# Editing a minibinder against a DUF2442 protein

The target is a DUF2442 domain-containing protein from Pseudomonadota, and the sequence here may cover only one domain. Its binding site combines strands, loops and a stretch of helix, with hydrophobic side chains lying among acidic ones.

Target sequence: MRDVIPLPGYRLAVRFHDGTAGTVDMAAMITAPTAGVFARLRDPAEFARVHVLYGVVTWPGEIDLAPDAMHDALAATGEWVLAA

Starting binder, 94 residues: HRRRLSDRELSRLLRAIFRGLRREARRAGPERLSKEERRREMKRAGREYAREKGLSEDLIDDEFVDALDRYVESEHYDYPTDVREGLREFLDRR

Here is the predicted structure of the unmutated complex.
Amino acid sequence: MRDVIPLPGYRLAVRFHDGTAGTVDMAAMITAPTAGVFARLRDPAEFARVHVLYGVVTWPGEIDLAPDAMHDALAATGEWVLAA
Amino acid sequence: HRRRLSDRELSRLLRAIFRGLRREARRAGPERLSKEERRREMKRAGREYAREKGLSEDLIDDEFVDALDRYVESEHYDYPTDVREGLREFLDRR
Repeated sequence: MRDVIPLPGYRLAVRFHDGTAGTVDMAAMITAPTAGVFARLRDPAEFARVHVLYGVVTWPGEIDLAPDAMHDALAATGEWVLAA
Repeated sequence: HRRRLSDRELSRLLRAIFRGLRREARRAGPERLSKEERRREMKRAGREYAREKGLSEDLIDDEFVDALDRYVESEHYDYPTDVREGLREFLDRR
């Protein structure tokens, strides 16, 4: 993973070193009653703390996204919409 | 003799190692691990995973850790794809 940038509406712009890039949409997952640990990211200040740690999209508090699932979705359509 | 790891086994080994690296970096507090700290954690997490899954811990030796750390130190790689491909080539040669 090269870069991650938080976007409005609980979205991320991401780029991989291989040129794969696109948008991750977390809105449905974060706002659902079943959000679990991701519920903390409803706070925009917490969501904005996203970064890359050893190639993985990560937030403080051990919240991260699976890089293989992300890459597959972006390579297929340019988007990864996380379901609730 | 050594048996060849399947792609699934290699991916899970790498996931265990990288999870260990992230946990150790967060526990240390300040930032990125030093080269020595990374190598130590790669070996520790990899061997722990190997033991749990009945794989030989000798698989995760200093040469393995050196090959893996070339990717991590470069910071120019996509995990898991680049790392898995690179480690597959390394393992197939030895």

All structures and binding effects here are computed predictions, not measurements.

At the start, the binder's Phe18, Leu21, Arg38 and Val72 gather around target Tyr54, while its Arg22 forms a salt bridge with target Asp64. Binder residues 76 to 80, a loop running into the fourth helix, meet the target around Met1, His17 and Pro67. This design is the current lead until a mutant improves on it.

## Arg26→Glu/Ala67→Val

Is Arg26→Glu/Ala67→Val likely to make the binder stickier toward the target?

Prediction: Yes, likely much stickier. In the binder's first helix, Arg26 rests against target Glu62. Its replacement also reaches target Pro60 and Gly61 and hydrogen-bonds to this loop's backbone, despite sitting near a like charge. Binder Arg23 gains a salt bridge to target Glu62.

Binder position 67, in the third helix, makes no lasting target contact in either form. That points toward position 26, although the effects cannot be separated. Both edits are carried forward in the current lead.

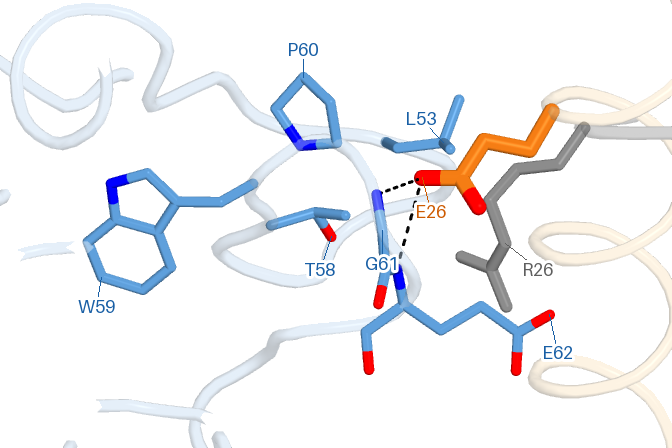
Arg26→Glu, with the old side chain gray, the new one orange, and target residues including Pro60, Gly61 and Glu62 blue. These views use one predicted model apiece and draw its polar contacts as dashes; the text counts only contacts that most of the models share.

## Pro80→His

Is the Pro80→His mutant predicted to improve on the current lead?

Prediction: No, a step backward. Proline, at the start of the binder's fourth helix, sits against target Pro67 and Asp68. Histidine instead touches target Phe16 and hydrogen-bonds to His71, while binder Glu26 and Tyr79 lose some contacts. The new bond apparently cannot replace proline's compact fit.

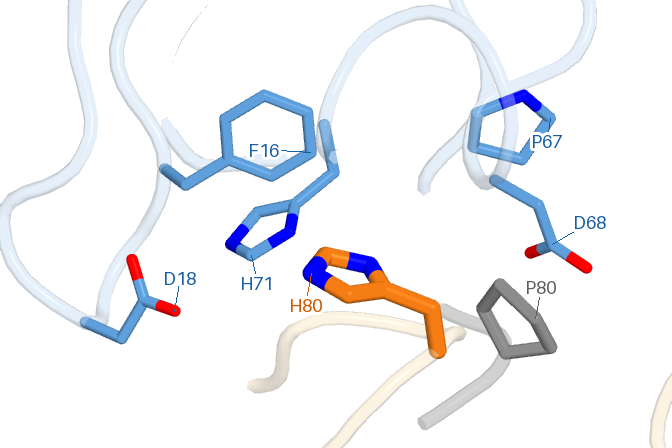
Pro80→His with target Phe16, Pro67, Asp68 and His71.

## Ala25→Ile/Val72→Leu

Does the Ala25→Ile/Val72→Leu mutant gain or lose affinity for the target?

Prediction: It is expected to lose affinity. Both enlarged side chains, in the first and third helices, still touch target Tyr54, but position 25 leaves target Leu53. Binder Arg22, Arg23 and Glu26 also lose packing, although Ser11 and Arg15 gain polar contacts. Extra bulk at either position may shift the first helix.

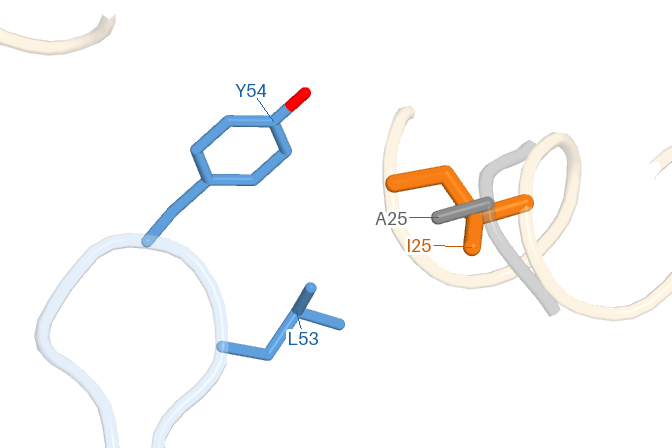
Ala25→Ile beside target Leu53 and Tyr54.

## Leu33→Ile/Asp78→Ser

Is binding increased, decreased or unchanged by Leu33→Ile/Asp78→Ser?

Prediction: Modelled binding is greatly decreased. Of these two loop residues, Leu33 only grazes target Tyr54, whereas Asp78 hydrogen-bonds to the backbone of target Met1, His17 and Asp18. The mutant cannot be placed reliably, so its contacts are unknown. Losing the aspartate is the more plausible cause, though this pair does not isolate it.

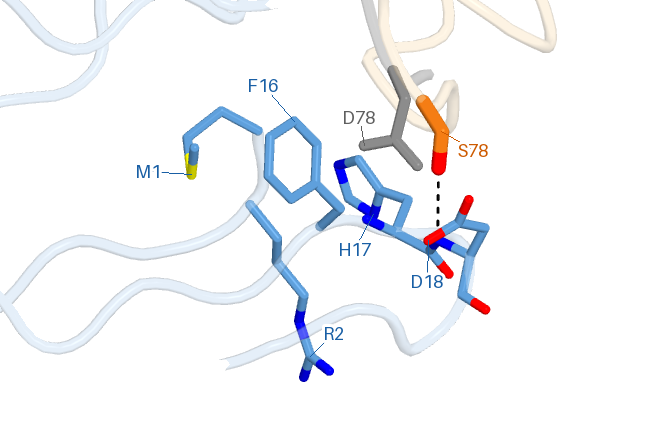
Asp78→Ser with target Met1, Phe16, His17 and Asp18.

## Tyr79→Val

Is Tyr79→Val likely to make the binder stickier?

Prediction: No, likely less sticky. This loop tyrosine lies across target Gly55, Val56 and Pro67. Valine keeps Gly55 and Pro67 but no longer reaches Val56. A small hydrophobic side chain seems to cover this patch less well than the ring, even with a new salt bridge between binder Arg15 and target Asp68.

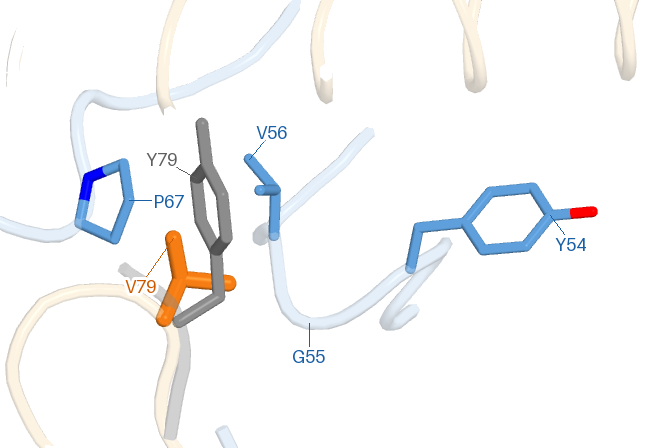
Tyr79→Val beside target Gly55, Val56 and Pro67.

## Arg23→Glu

Would the Arg23→Glu mutant be an improvement on the current lead?

Prediction: No, a large step backward. Arg23, in the binder's first helix, forms a salt bridge with target Glu62. No dependable bound arrangement emerges for the mutant. Reversing the charge probably turns attraction into repulsion, especially with binder Glu26 already nearby.

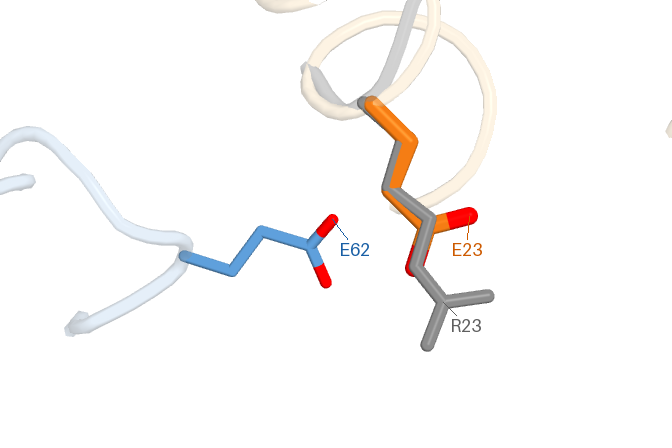
Arg23→Glu laid onto the current lead's pose, beside target Glu62.

## Pro80→Ser/Thr81→Val

Does Pro80→Ser/Thr81→Val bring a gain or a loss of affinity?

Prediction: A large loss of computed affinity. Serine keeps proline's contact with target Asp68 but gives up Pro67. Valine reaches target His71, whereas threonine has no stable partner. As with Pro80→His, reaching His71 while leaving Pro67 looks like a poor trade, though either edit could contribute.

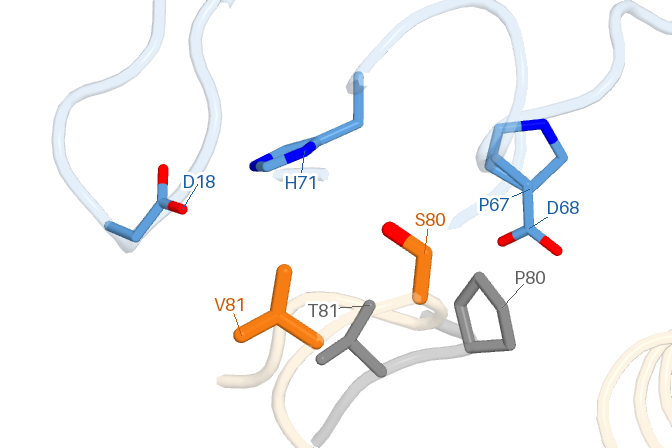
Pro80→Ser/Thr81→Val with target Pro67, Asp68 and His71.

## Arg22→Gly/Asp78→Asn

Does Arg22→Gly/Asp78→Asn leave binding increased, decreased or unchanged?

Prediction: Expected binding is sharply decreased. Arg22, in the binder's first helix, lies along target Leu53, Tyr54 and Val56 and pairs with Asp64. Glycine removes that side chain and tends to destabilize helices, while asparagine removes the charge at binder position 78. Either could matter, and the mutant's placement is too uncertain to reveal its contacts.

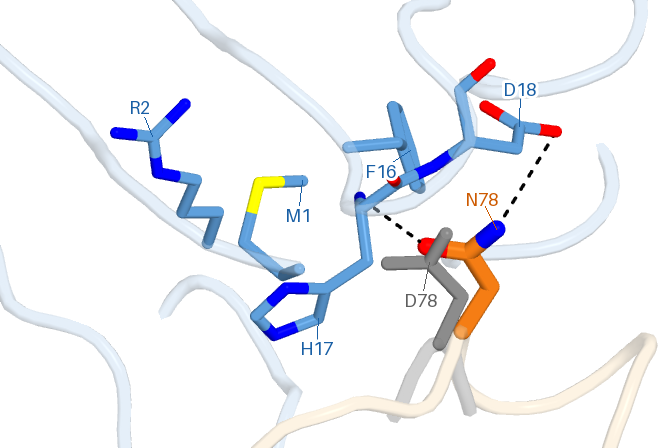
Asp78→Asn with target Met1, Phe16, His17 and Asp18.

## Asp78→Ala

Is Asp78→Ala likely to give a stickier binder?

Prediction: No, likely far less sticky. Alanine touches target Asp18 but cannot make aspartate's hydrogen bonds to the backbone of Met1, His17 and Asp18. Binder Tyr77 also loses its backbone bond to target Met1. This single edit suggests that the carboxylate anchors the binder's loop, which outweighs having a like charge nearby.

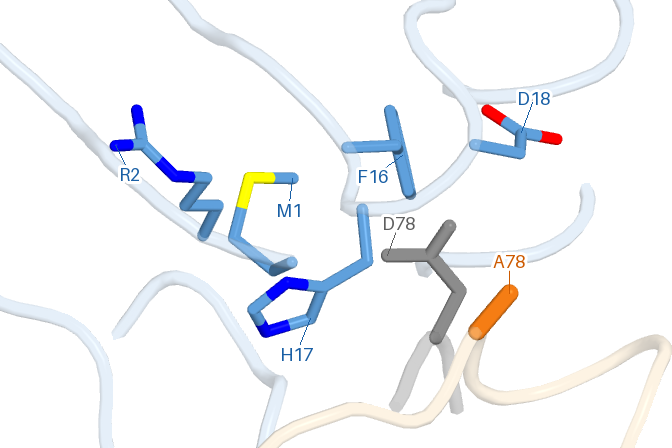
Asp78→Ala among target Met1, Arg2, Phe16, His17 and Asp18.

## Arg22→Phe/Pro80→Met

Is the Arg22→Phe/Pro80→Met mutant predicted to be an improvement?

Prediction: No, a long step backward. Phenylalanine keeps arginine's hydrophobic neighbours and touches target Asp64, but cannot form the salt bridge. Methionine stays against target Pro67 and makes a backbone hydrogen bond to Asp68. Binder Arg15 picks up target Asp64, yet this apparently does not offset losing the original bridge, proline's rigidity, or both.

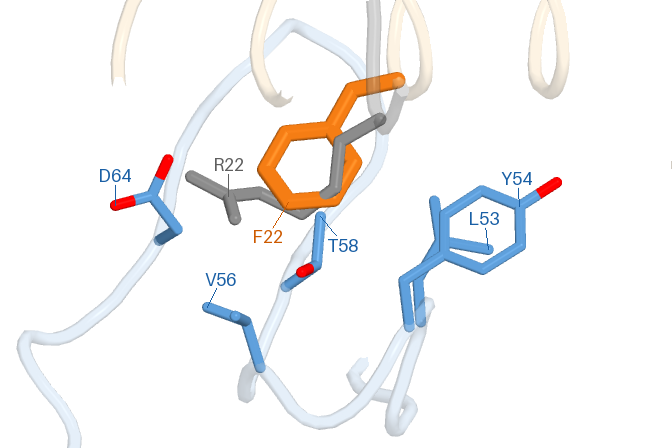
Arg22→Phe with target Leu53, Tyr54, Val56 and Asp64.

## Val72→Trp/Tyr77→Ser

Does the Val72→Trp/Tyr77→Ser mutant gain or lose affinity?

Prediction: It loses modelled affinity. Tryptophan keeps valine's contact with target Tyr54 and adds a hydrogen bond to its backbone. Binder Tyr77, however, bonds to the backbones of target Met1 and Tyr54 and rests on Gly55, whereas serine only brushes Met1 and His17. A looser loop or crowding by tryptophan could explain the result.

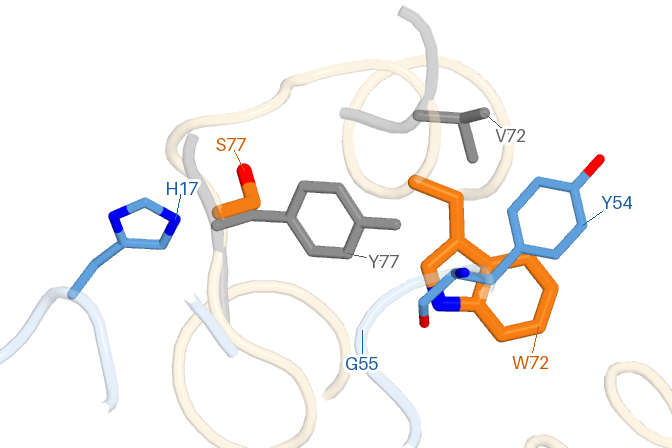
Val72→Trp/Tyr77→Ser near target His17, Tyr54 and Gly55.

## His76→Thr/Tyr77→Gln

Is binding increased, decreased or unchanged with His76→Thr/Tyr77→Gln?

Prediction: Computed binding is strongly decreased. Threonine hardly reaches target His17, against which binder His76 rests. Glutamine loses tyrosine's hydrogen bonds and its contact with target Gly55, only skimming Met1 and His17. Removing both rings probably leaves the binder's loop poorly seated.

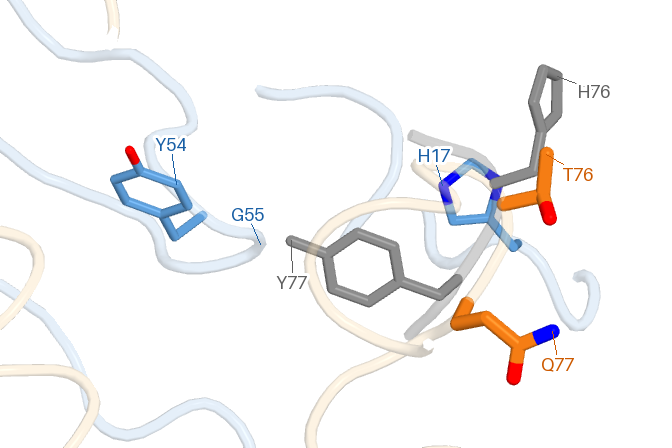
His76→Thr/Tyr77→Gln with target His17, Tyr54 and Gly55.

## Arg22→Trp

Is Arg22→Trp likely to make the binder stickier?

Prediction: No, likely much less sticky. Tryptophan touches target Leu53, Val56 and Asp64, but arginine's Tyr54 contact and Asp64 salt bridge are gone. With no accompanying edit, this suggests that an aromatic ring cannot replace a flexible stalk with a positive tip.

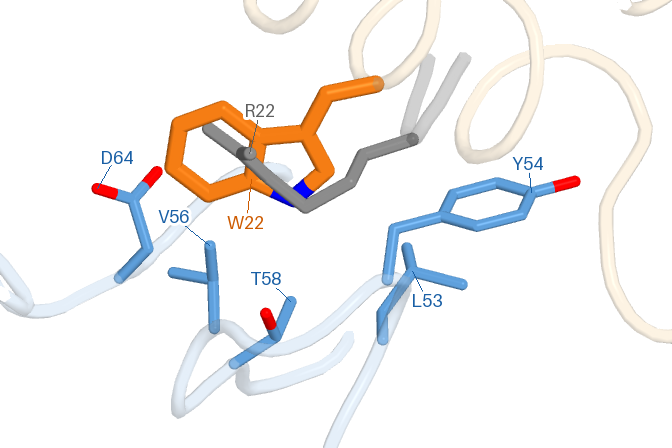
Arg22→Trp beside target Leu53, Tyr54, Val56 and Asp64.

## His76→Thr

Would His76→Thr alone improve on the current lead?

Prediction: No, a step backward. Threonine retains little of histidine's contact with target His17, probably because it is shorter. The setback is smaller than for His76→Thr/Tyr77→Gln, implying that binder Tyr77 makes a contribution of its own.

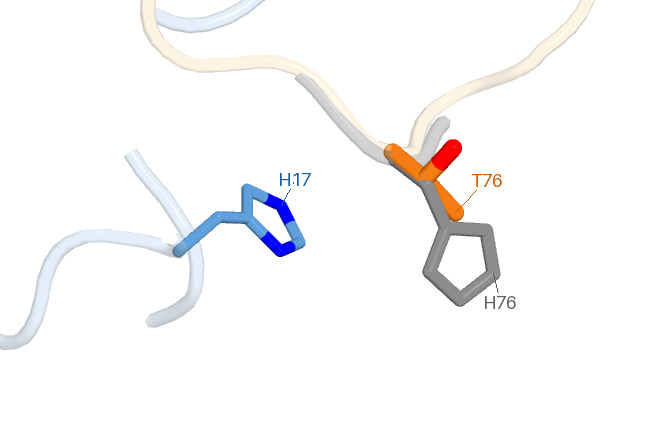
His76→Thr beside target His17.

## Glu26→Gln

Does the Glu26→Gln mutant gain or lose affinity?

Prediction: It is expected to gain affinity. Glutamate bonds to the backbone of target Gly61 and Glu62 but puts a negative charge beside the latter. Glutamine bonds to the backbone of target Trp59 and Glu62, giving up the Pro60 and Gly61 contacts. Its neutral amide probably relieves repulsion and can both donate and accept hydrogen bonds. The edit is carried forward in the current lead.

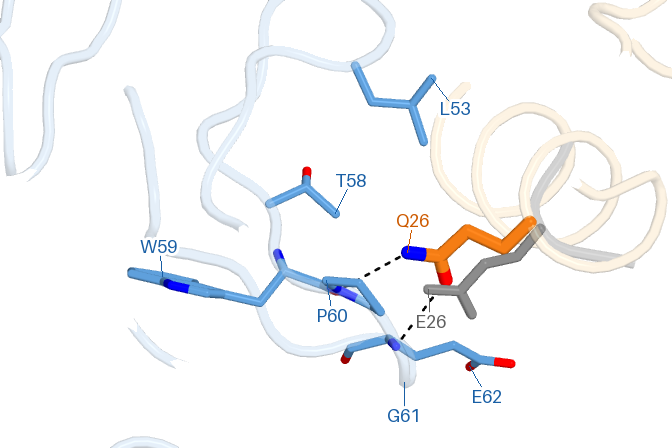
Glu26→Gln with target Trp59, Pro60, Gly61 and Glu62.

## Tyr79→Ser

Is binding increased, decreased or unchanged by Tyr79→Ser?

Prediction: Modelled binding is greatly decreased. Serine keeps target Pro67 and hydrogen-bonds to Asp68, but leaves Gly55 and Val56. Binder Pro80 also loses contact with target Asp68. Taken with the milder loss for valine, this suggests that covering the patch matters more than adding polar bonds.

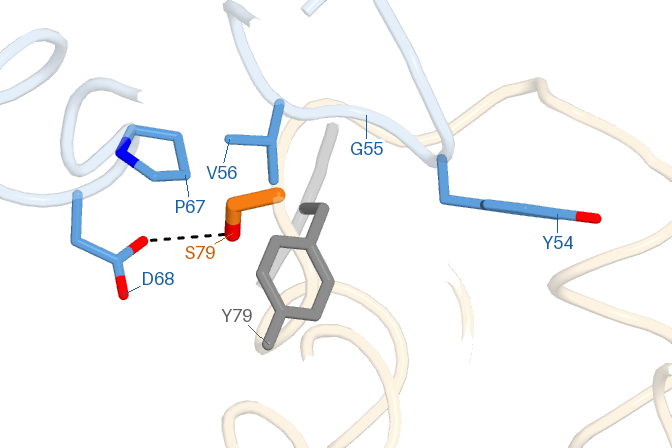
Tyr79→Ser with target Gly55, Val56, Pro67 and Asp68.

## Gln26→Leu

Is Gln26→Leu likely to make the binder stickier?

Prediction: No, likely less sticky. Leucine nestles against target Leu53, Thr58 and Glu62, but cannot reproduce glutamine's hydrogen bonds to the backbone of Trp59 and Glu62. The added packing appears to be worth less than those bonds.

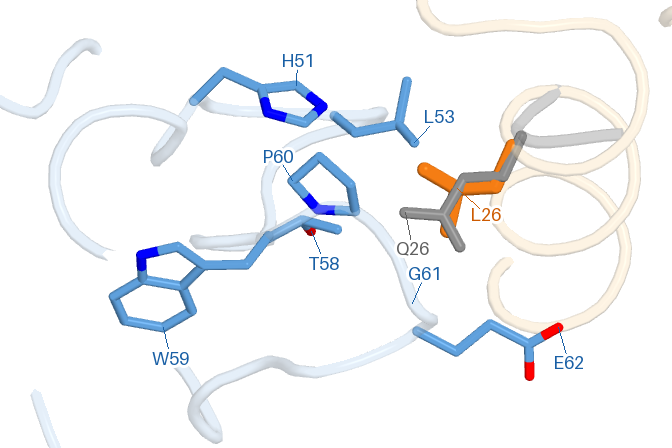
Gln26→Leu with target Leu53, Thr58, Trp59 and Glu62.

## The resulting design

The best design overall is the Glu26→Gln mutant. It differs from the start by Arg26→Gln/Ala67→Val and is predicted to bind far better, with a confidently modelled interface. Ala67→Val is never tested alone, so its contribution is unknown.

Final binder: HRRRLSDRELSRLLRAIFRGLRREAQRAGPERLSKEERRREMKRAGREYAREKGLSEDLIDDEFVDVLDRYVESEHYDYPTDVREGLREFLDRR

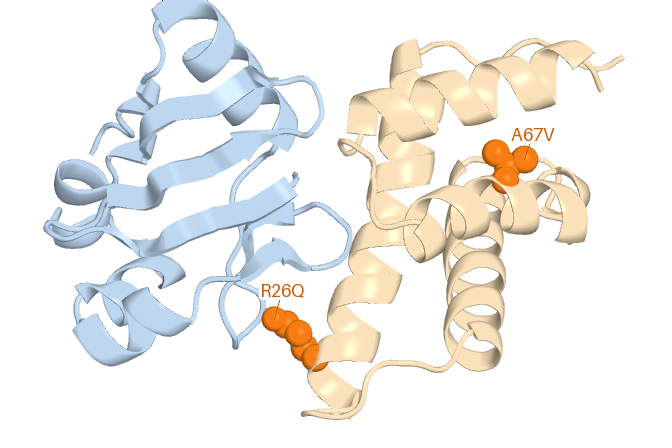
The whole final complex, with the target pale blue, the binder pale orange and the Arg26→Gln/Ala67→Val side chains as orange spheres.

## What this target wants from a binder

In the binder's first helix, the predictions favor arginines at 22 and 23, pairing with target Asp64 and Glu62, and a neutral amide at 26 that bonds to the target's backbone. Binder Phe18, Leu21 and Arg38 flank target Tyr54 but remain untested.

Along the binder's loop and into its fourth helix, they favor rings at 76, 77 and 79, with Tyr79 covering target Gly55, Val56 and Pro67. They also favor aspartate at 78 for bonds to the target's backbone, and proline at 80 against target Pro67 and Asp68.

The predictions argue against acidic side chains near target Glu62, aromatic replacements for binder Arg22, enlarging binder positions 25 and 72 together, and trimming the loop's side chains. New contacts elsewhere repeatedly fail to make up for losing these interactions.